A phenylalanine ends the chain of the DUF3892 domain-containing protein from Polyangiaceae, the target studied here. It closes a short tail that lies beside a group of aromatic residues on the strands, and together they form the site for a 118-residue nanobody. All structures and changes in binding come from a computational model, and none has been measured.

The target sequence is: MANYIGCVEHEDGRIKKLRVYESKEWKTKDRKTVVSEIDDSKTEYYTWYYNPKTEKYESGPQVNVVWVNRVAFLRTDRNNYAADNLGSLPPLDRCPF

The starting nanobody is: EVQLVESGGGLVQPGGSLRLSCAASGYTFSNLIMGWYRQAPGKGREFVAAIRTDGYTTYADSVKGRFTISRDNSKNTVYLQMNSLRAEDTAVYYCAAMPADDPMSLYWGQGTQVTVSS

This is the structural model for those sequences.
């Protein structure tokens, strides 16, 4: 079963916490945990987003860890840009999960 | 199979209040994540509020402070109390449910019309 990221909380322009679907439940994980799971444990994460045109939640692209100057970033592409980018996921205080 | 039936919609003047209800069946209600969405004419369906199985609530910025979602597990019902209603709240309001152990399944009610007009 794939893991999913449905919501993110930012602090100082970077992702701090993520609302993730894992092991048949939604739970909150910190950035460091998700980075380690993807990078060290090779856990597969995808975004989980609401598409208002289809009126469904849909799986988005795979989330990758990109290292820039020894700093890890969470991205749905593999560009070496020094910023997180998981698309337009809602913050935790507007998260339906 | 989750089934959802909304009620409580209607016509109300600006500044007024309405309480929507959504009765759920076909699943253990205490294990449903419940929510409300709305769709105005010509627009996509948008998030309004959600309540998790543990009771934690979240709201769209546009309704915070005015709307309150709540649940009564003994009645298998979720509510949306809408206060200080504005014309831009006019929409069809949909109840939504996601089983906590199957969040890939999203169930919708048929919707209830809320019209805020003088």
């Amino acid at each position: 079963m794939a893991n999913y990221i449905g919501c993110v909380e930012h602090e100082d322009g970077r992702i701090k916490k993520l609302r993730v679907y894992e092991s048949k439940e939604w739970k909150t994980k910190d950035r460091k945990t998700v980075v380690s799971e993807i990078d060290d444990s090779k856990t597969e994460y995808y975004t989980w987003y609401y598409n208002p045109k289809t009126e469904k939640y849909e799986s988005g692209p795979q989330v990758n860890v990109v290292w820039v100057n020894r700093v890890a970033f969470l991205r749905t592409d593999r560009n070496n840009y020094a910023a997180d980018n998981l698309g337009s996921l809602p913050p935790l205080d507007r998260c339906p999960f | 199979e989750v089934q959802l039936v909304e009620s409580g919609g209607g016509l109300v003047q600006p500044g007024g209040s309405l309480r929507l209800s959504c009765a759920a069946s076909g699943y253990t209600f205490s294990n449903l994540i419940m929510g409300w969405y709305r769709q105005a004419p010509g627009k996509g369906r948008e998030f309004v509020a959600a309540i998790r199985t543990d009771g934690y609530t979240t709201y769209a910025d546009s309704v915070k402070g005015r709307f309150t979602i709540s649940r009564d597990n003994s009645k298998n019902t979720v509510y949306l109390q809408m206060n200080s209603l504005r014309a831009e709240d006019t929409a069809v309001y949909y109840c939504a449910a996601m089983p906590a152990d199957d969040p890939m399944s999203l169930y919708w009610g048929q919707g209830t019309q809320v019209t805020v007009s003088s």

Numbering runs sequentially along each chain rather than following an antibody scheme. The binder's CDR2 and nearby framework cover the target's tail, D93 to F97. CDR3 lies over the target's Y4, Y21, W26, W48 and Y57, while framework residues Y37, R45 and W108 meet target Y57, E55 and Y50. Each mutant is compared with the template, the best design so far, initially this starting nanobody.

The double swap R52Q/T58S in CDR2 is predicted to reduce affinity sharply. In the template, R52 rests against the target's R19 and F97, despite sharing the charge of R19, and hydrogen-bonds to the F97 backbone. T58 lies along target D93, R94 and C95, hydrogen-bonding to the C95 backbone. Both holds on the tail are altered at once, and the mutant cannot be placed reliably, so neither swap can be blamed alone.

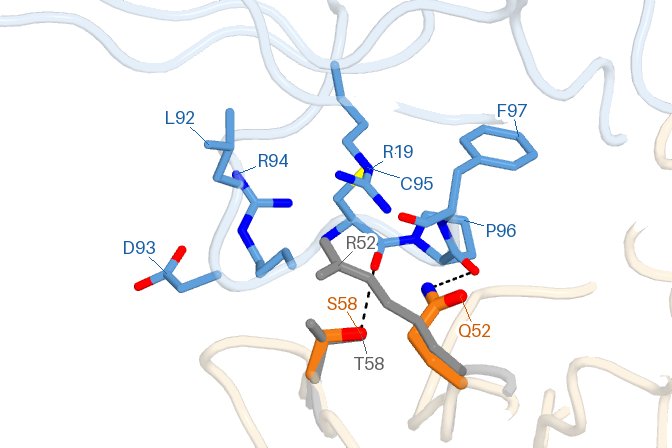
R52Q/T58S near target R19 and L92 to F97, with old side chains in gray, new ones in orange and target residues in blue. These views use one predicted model apiece and draw its polar contacts as dashes; some don't hold up in repeat predictions, and the text doesn't count them.

The binder with I33P should, by prediction, bind less avidly than the template. I33, in CDR1, only grazes the target's W26 and P96, and proline keeps no lasting contact. So little contact is lost that the cost may lie in the backbone, which proline constrains and deprives of an amide hydrogen.

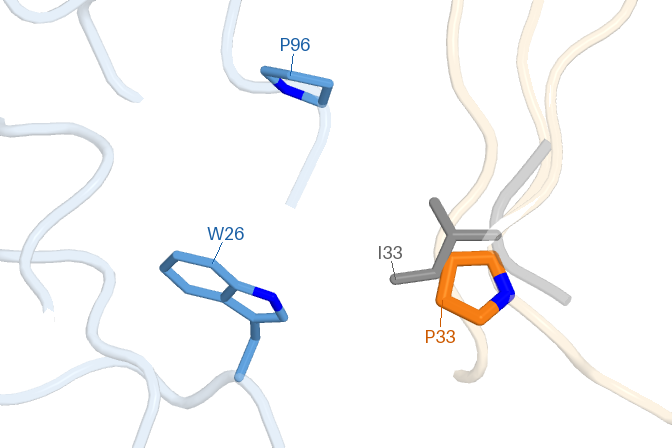
I33P beside target W26 and P96.

For R52S/P103V, the computed affinity is far lower than the template's. Serine is much too short to reproduce arginine's reach, while valine replaces a rigid CDR3 ring that sits against the target's Y21 and W26. Either change could matter, and no dependable complex emerges to distinguish them.

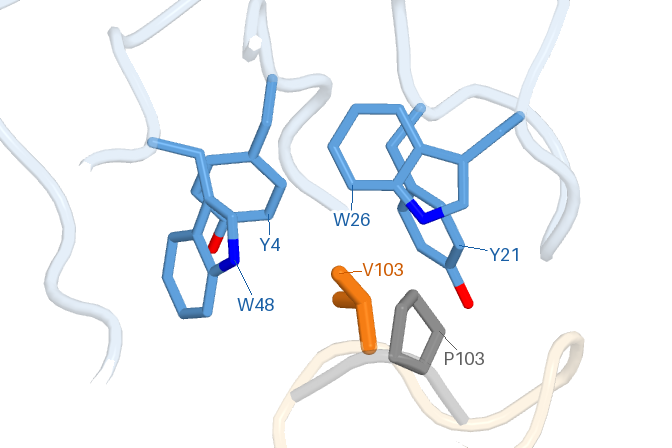
P103V among target Y4, Y21, W26 and W48.

The T58D/M104Y mutant is expected to associate with the target much less readily. Aspartate brings a negative charge to a position next to the target's D93. Tyrosine puts a stiff ring where flexible M104 fits against target Y4 and W48. Repulsion and crowding are both plausible, but remain guesses because the mutant's binding mode is uncertain.

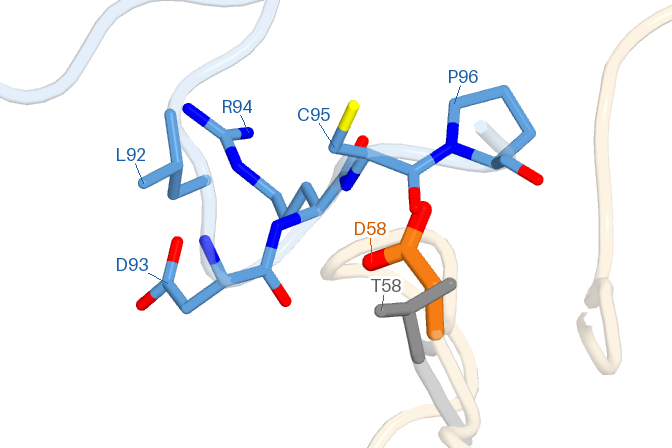
T58D alongside target residues L92 to P96.

When it comes to R52K/Y59W, predicted binding gets much worse. Lysine keeps the positive charge but lacks arginine's flat, hydrogen-bonding guanidinium group. Tryptophan enlarges a CDR2 residue that only brushes the target's D93 and R94. The model finds no convincing pose, so retaining the charge at 52 is not enough in this combination.

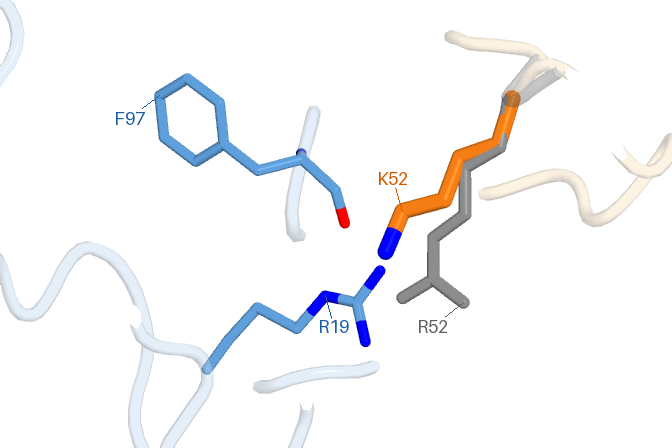
R52K near target R19 and F97, with the mutant laid onto the earlier design's pose.

Were the binder to take on I33L/R52Y/Y59F, the predicted result would be a large loss of binding. The swaps at 33 and 59 are conservative and affect marginal contacts. Suspicion therefore falls on tyrosine, whose ring may fit poorly where R52 meets the target's R19 and F97, although there is no trustworthy structure to confirm this.

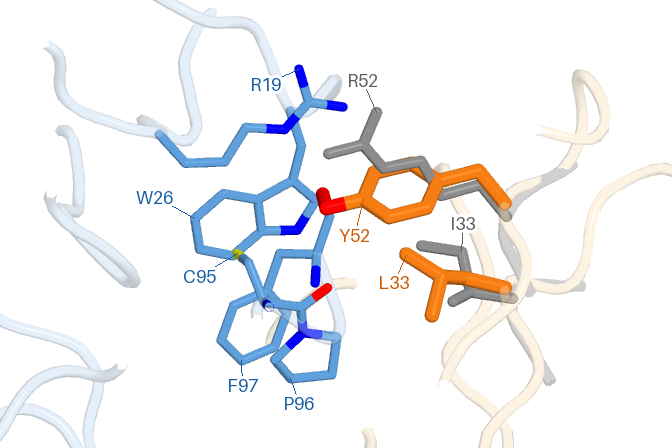
I33L and R52Y near target R19, W26, C95, P96 and F97.

The single swap I33M is predicted to be roughly neutral for affinity. Where isoleucine scarcely reaches the target's W26 and P96, the longer methionine settles against W26 and F97. Added contact evidently need not bring a benefit, perhaps because ordering a flexible side chain has its own cost. The template keeps I33.

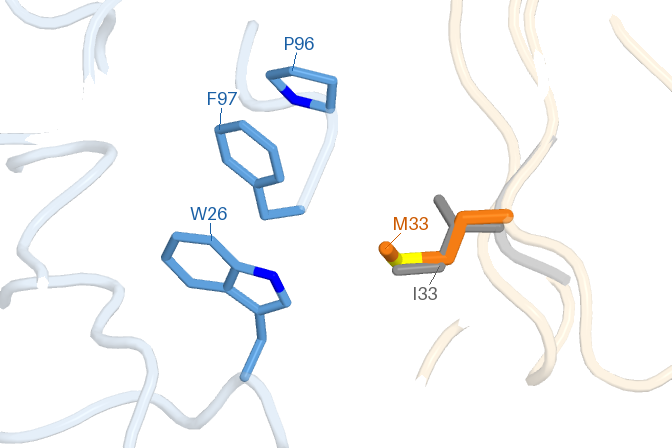
I33M with target W26, P96 and F97.

With R52D/Y59R/D101T, the binder should bind far less avidly, according to the model. Aspartate at 52 might seem a natural partner for the target's R19, but it is short and cannot donate arginine's hydrogen bond to the F97 backbone. Y59 and CDR3's D101 make only glancing contacts in the template, the latter with target Y21 and K24. The mutant has no well-defined position on the target.

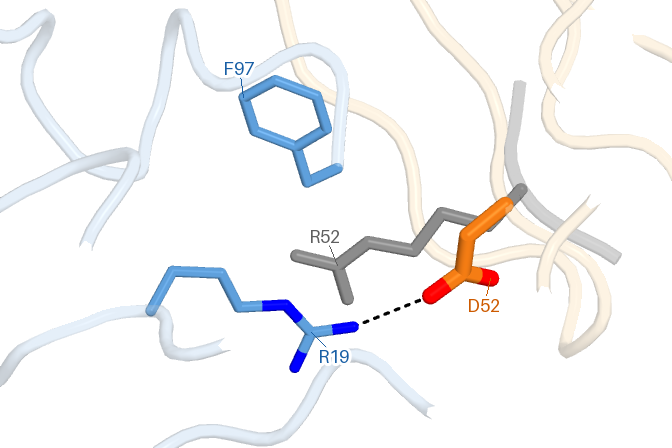
R52D beside target R19 and F97.

The modelled affinity of I33L/R52S is much lower than that of the template, and its placement is again unreliable. Serine at 52 now appears without any change to P103, accompanied only by a mild swap at the edge of the interface. Losing arginine's contacts with the target's R19 and F97 is the likelier cause, though leucine is not tested alone.

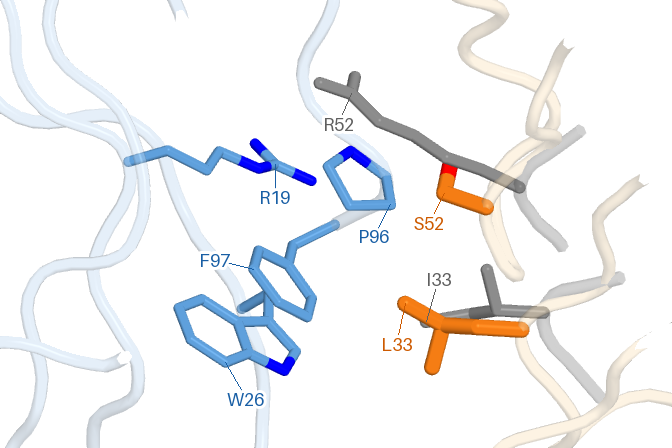
I33L/R52S near target R19, W26, P96 and F97.

R52V/T58H gives a binder predicted to associate far less readily. Valine has no side-chain donor for the target's F97 backbone, and histidine is bulky for the place where T58 follows D93 to C95. With no credible complex to inspect, disruption of the hold on the tail is an inference.

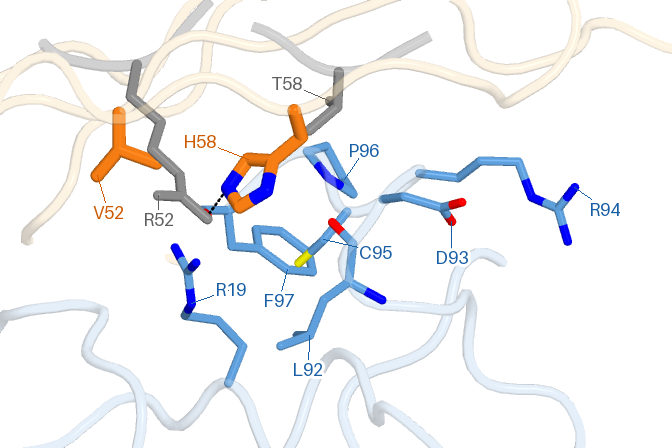
R52V/T58H near target R19 and L92 to F97.

As for M104Q, predicted binding gets better. Methionine simply lies against the target's Y4 and W48. Glutamine, of similar length, keeps the W48 contact and forms a hydrogen bond to Y4, and the binder's P103 now rests on Y4 too. A polar tip seems to suit this spot because tyrosine offers a hydroxyl as well as a ring. This mutant becomes the template.

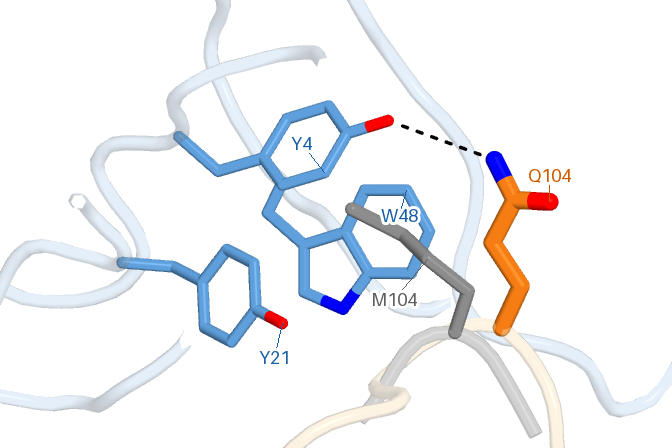
M104Q among target Y4, Y21 and W48.

Adding D101H/L106Y would bring essentially no change in computed binding. In this template, residue 101 hydrogen-bonds to the target's Y21 through its backbone, which histidine does equally well. Tyrosine at 106 lies on target Y57 as leucine does. Elsewhere, the binder's M98 gains contact with target W26 while T58 loses its packing against C95. Neither swap is kept.

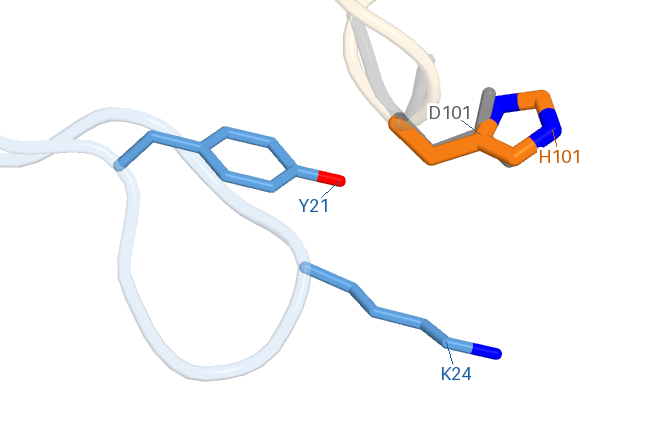
D101H next to target Y21 and K24.

R52N/D101Y is predicted to be strongly affinity-reducing. The template's bond from 101 to the target's Y21 uses the backbone and survives the histidine swap, so tyrosine could in principle preserve it. Asparagine may be too short to cover target F97 as R52 does, but the model cannot position this mutant with confidence.

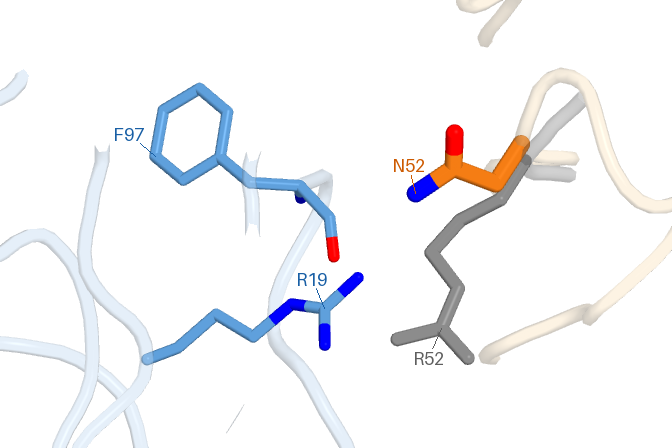
R52N near target R19 and F97.

The binder with D102N/S105K/L106Q, all in CDR3, is expected to bind more avidly than the template. Glutamine at 106 preserves leucine's packing on the target's Y57 and adds a hydrogen bond to its backbone. Residue 102 still only skims target Y21, and 105 makes no persistent contact before or after. Hydrogen bonds from the binder's Y59 and W108 to the backbones of target D93 and E55, respectively, are lost. Q106 offers the most visible explanation, but the other swaps make the loop more positive and may contribute. All three are carried forward.

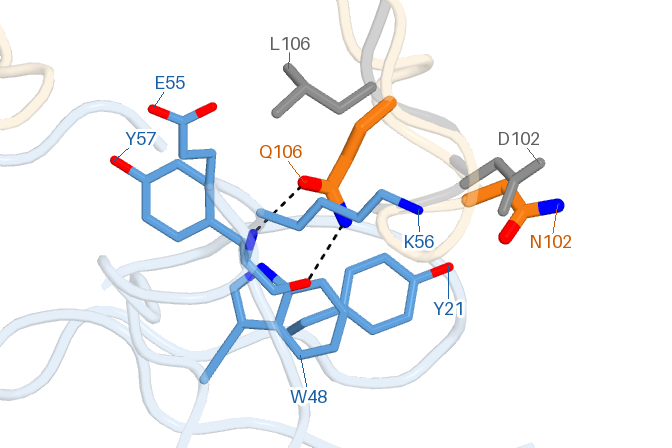
D102N and L106Q near target Y21, W48, E55, K56 and Y57.

For M98F/P99V, also in CDR3, the predicted affinity is higher than the template's. M98 packs against the target's F97, whereas phenylalanine reaches both F97 and Y57, linking the tail to a strand. Residue 99 stays out of regular contact, though replacing proline may let the loop adjust. The binder's I33, D101 and Q106 also gain packing on target F97, K24 and K56, respectively. The aromatic bridge is an appealing explanation, but it is not isolated, and both swaps enter the template.

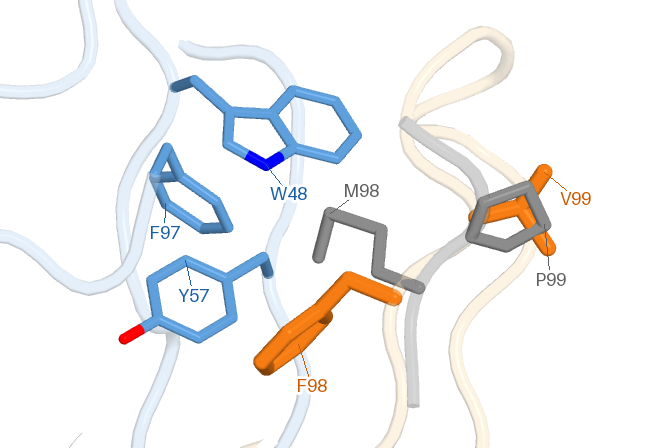
M98F/P99V with target W48, Y57 and F97.

The R52Q/P103W mutant should associate less readily in the model than the template does. Here the complex remains well defined. Glutamine keeps the packing and backbone hydrogen bond at the target's F97, and replaces the like-charge encounter with R19 by a hydrogen bond. P103 nestles among target Y4, Y21, W26 and W48, but tryptophan loses W26. Although the binder's N102 gains a backbone hydrogen bond to Y21, Q104 loses its hold on Y4 and W48, and D101 its packing on K24. This suggests that the large ring displaces the loop, though a cost from R52Q cannot be excluded. The template is retained.

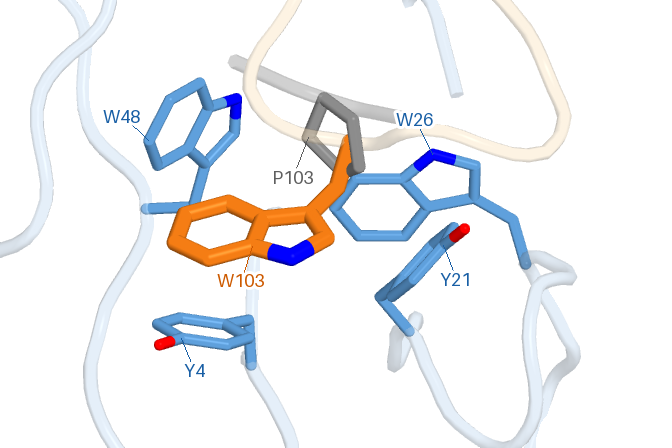
P103W among target Y4, Y21, W26 and W48.

The best design overall is therefore M98F/P99V/D102N/M104Q/S105K/L106Q, with every swap in CDR3. It is predicted to bind far better than the starting nanobody, through a confidently modelled interface.

Its sequence is: EVQLVESGGGLVQPGGSLRLSCAASGYTFSNLIMGWYRQAPGKGREFVAAIRTDGYTTYADSVKGRFTISRDNSKNTVYLQMNSLRAEDTAVYYCAAFVADNPQKQYWGQGTQVTVSS

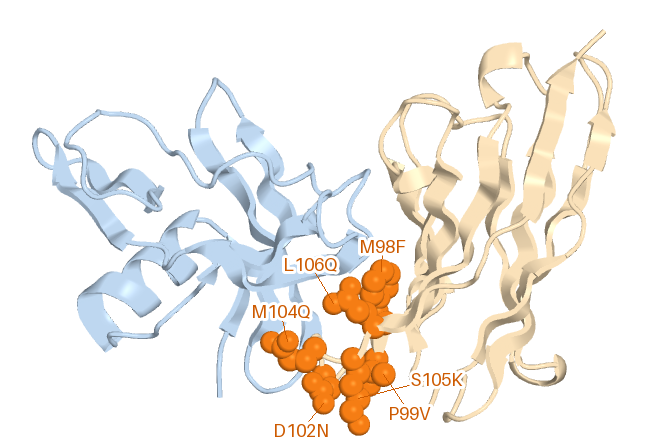
The whole final complex, with the target in pale blue, the binder in pale orange and side chains that differ from the start as orange spheres.

Against this target, the predictions favor a binder that holds the terminal tail and the aromatic strands together. On the tail side, that means a long hydrogen-bond donor at 52 for target F97, threonine at 58 for the C95 backbone, and F47 and A50 against P96. Arginine is the safest choice at 52 despite nearby R19. Every mutant replacing it fares worse, although each carries other swaps and glutamine can reproduce its F97 contacts. The framework also supplies Y37 and W108 for target Y57, R45 for E55 and K64 for D93, none of them varied here.

In CDR3, the predictions favor a compact proline at 103 within the aromatic cluster and glutamine at 104 to hydrogen-bond with target Y4, the one gain traced to a single swap. Phenylalanine at 98, spanning target Y57 and F97, and glutamine at 106, reaching the Y57 backbone, are favored together with their accompanying swaps. Proline at 33 is best avoided, and large rings at 103 or 104 and replacements at 52 or 58 warrant caution. Extra bulk alone appears to earn little here, whereas side chains that preserve packing while reaching a polar partner tend to fare well.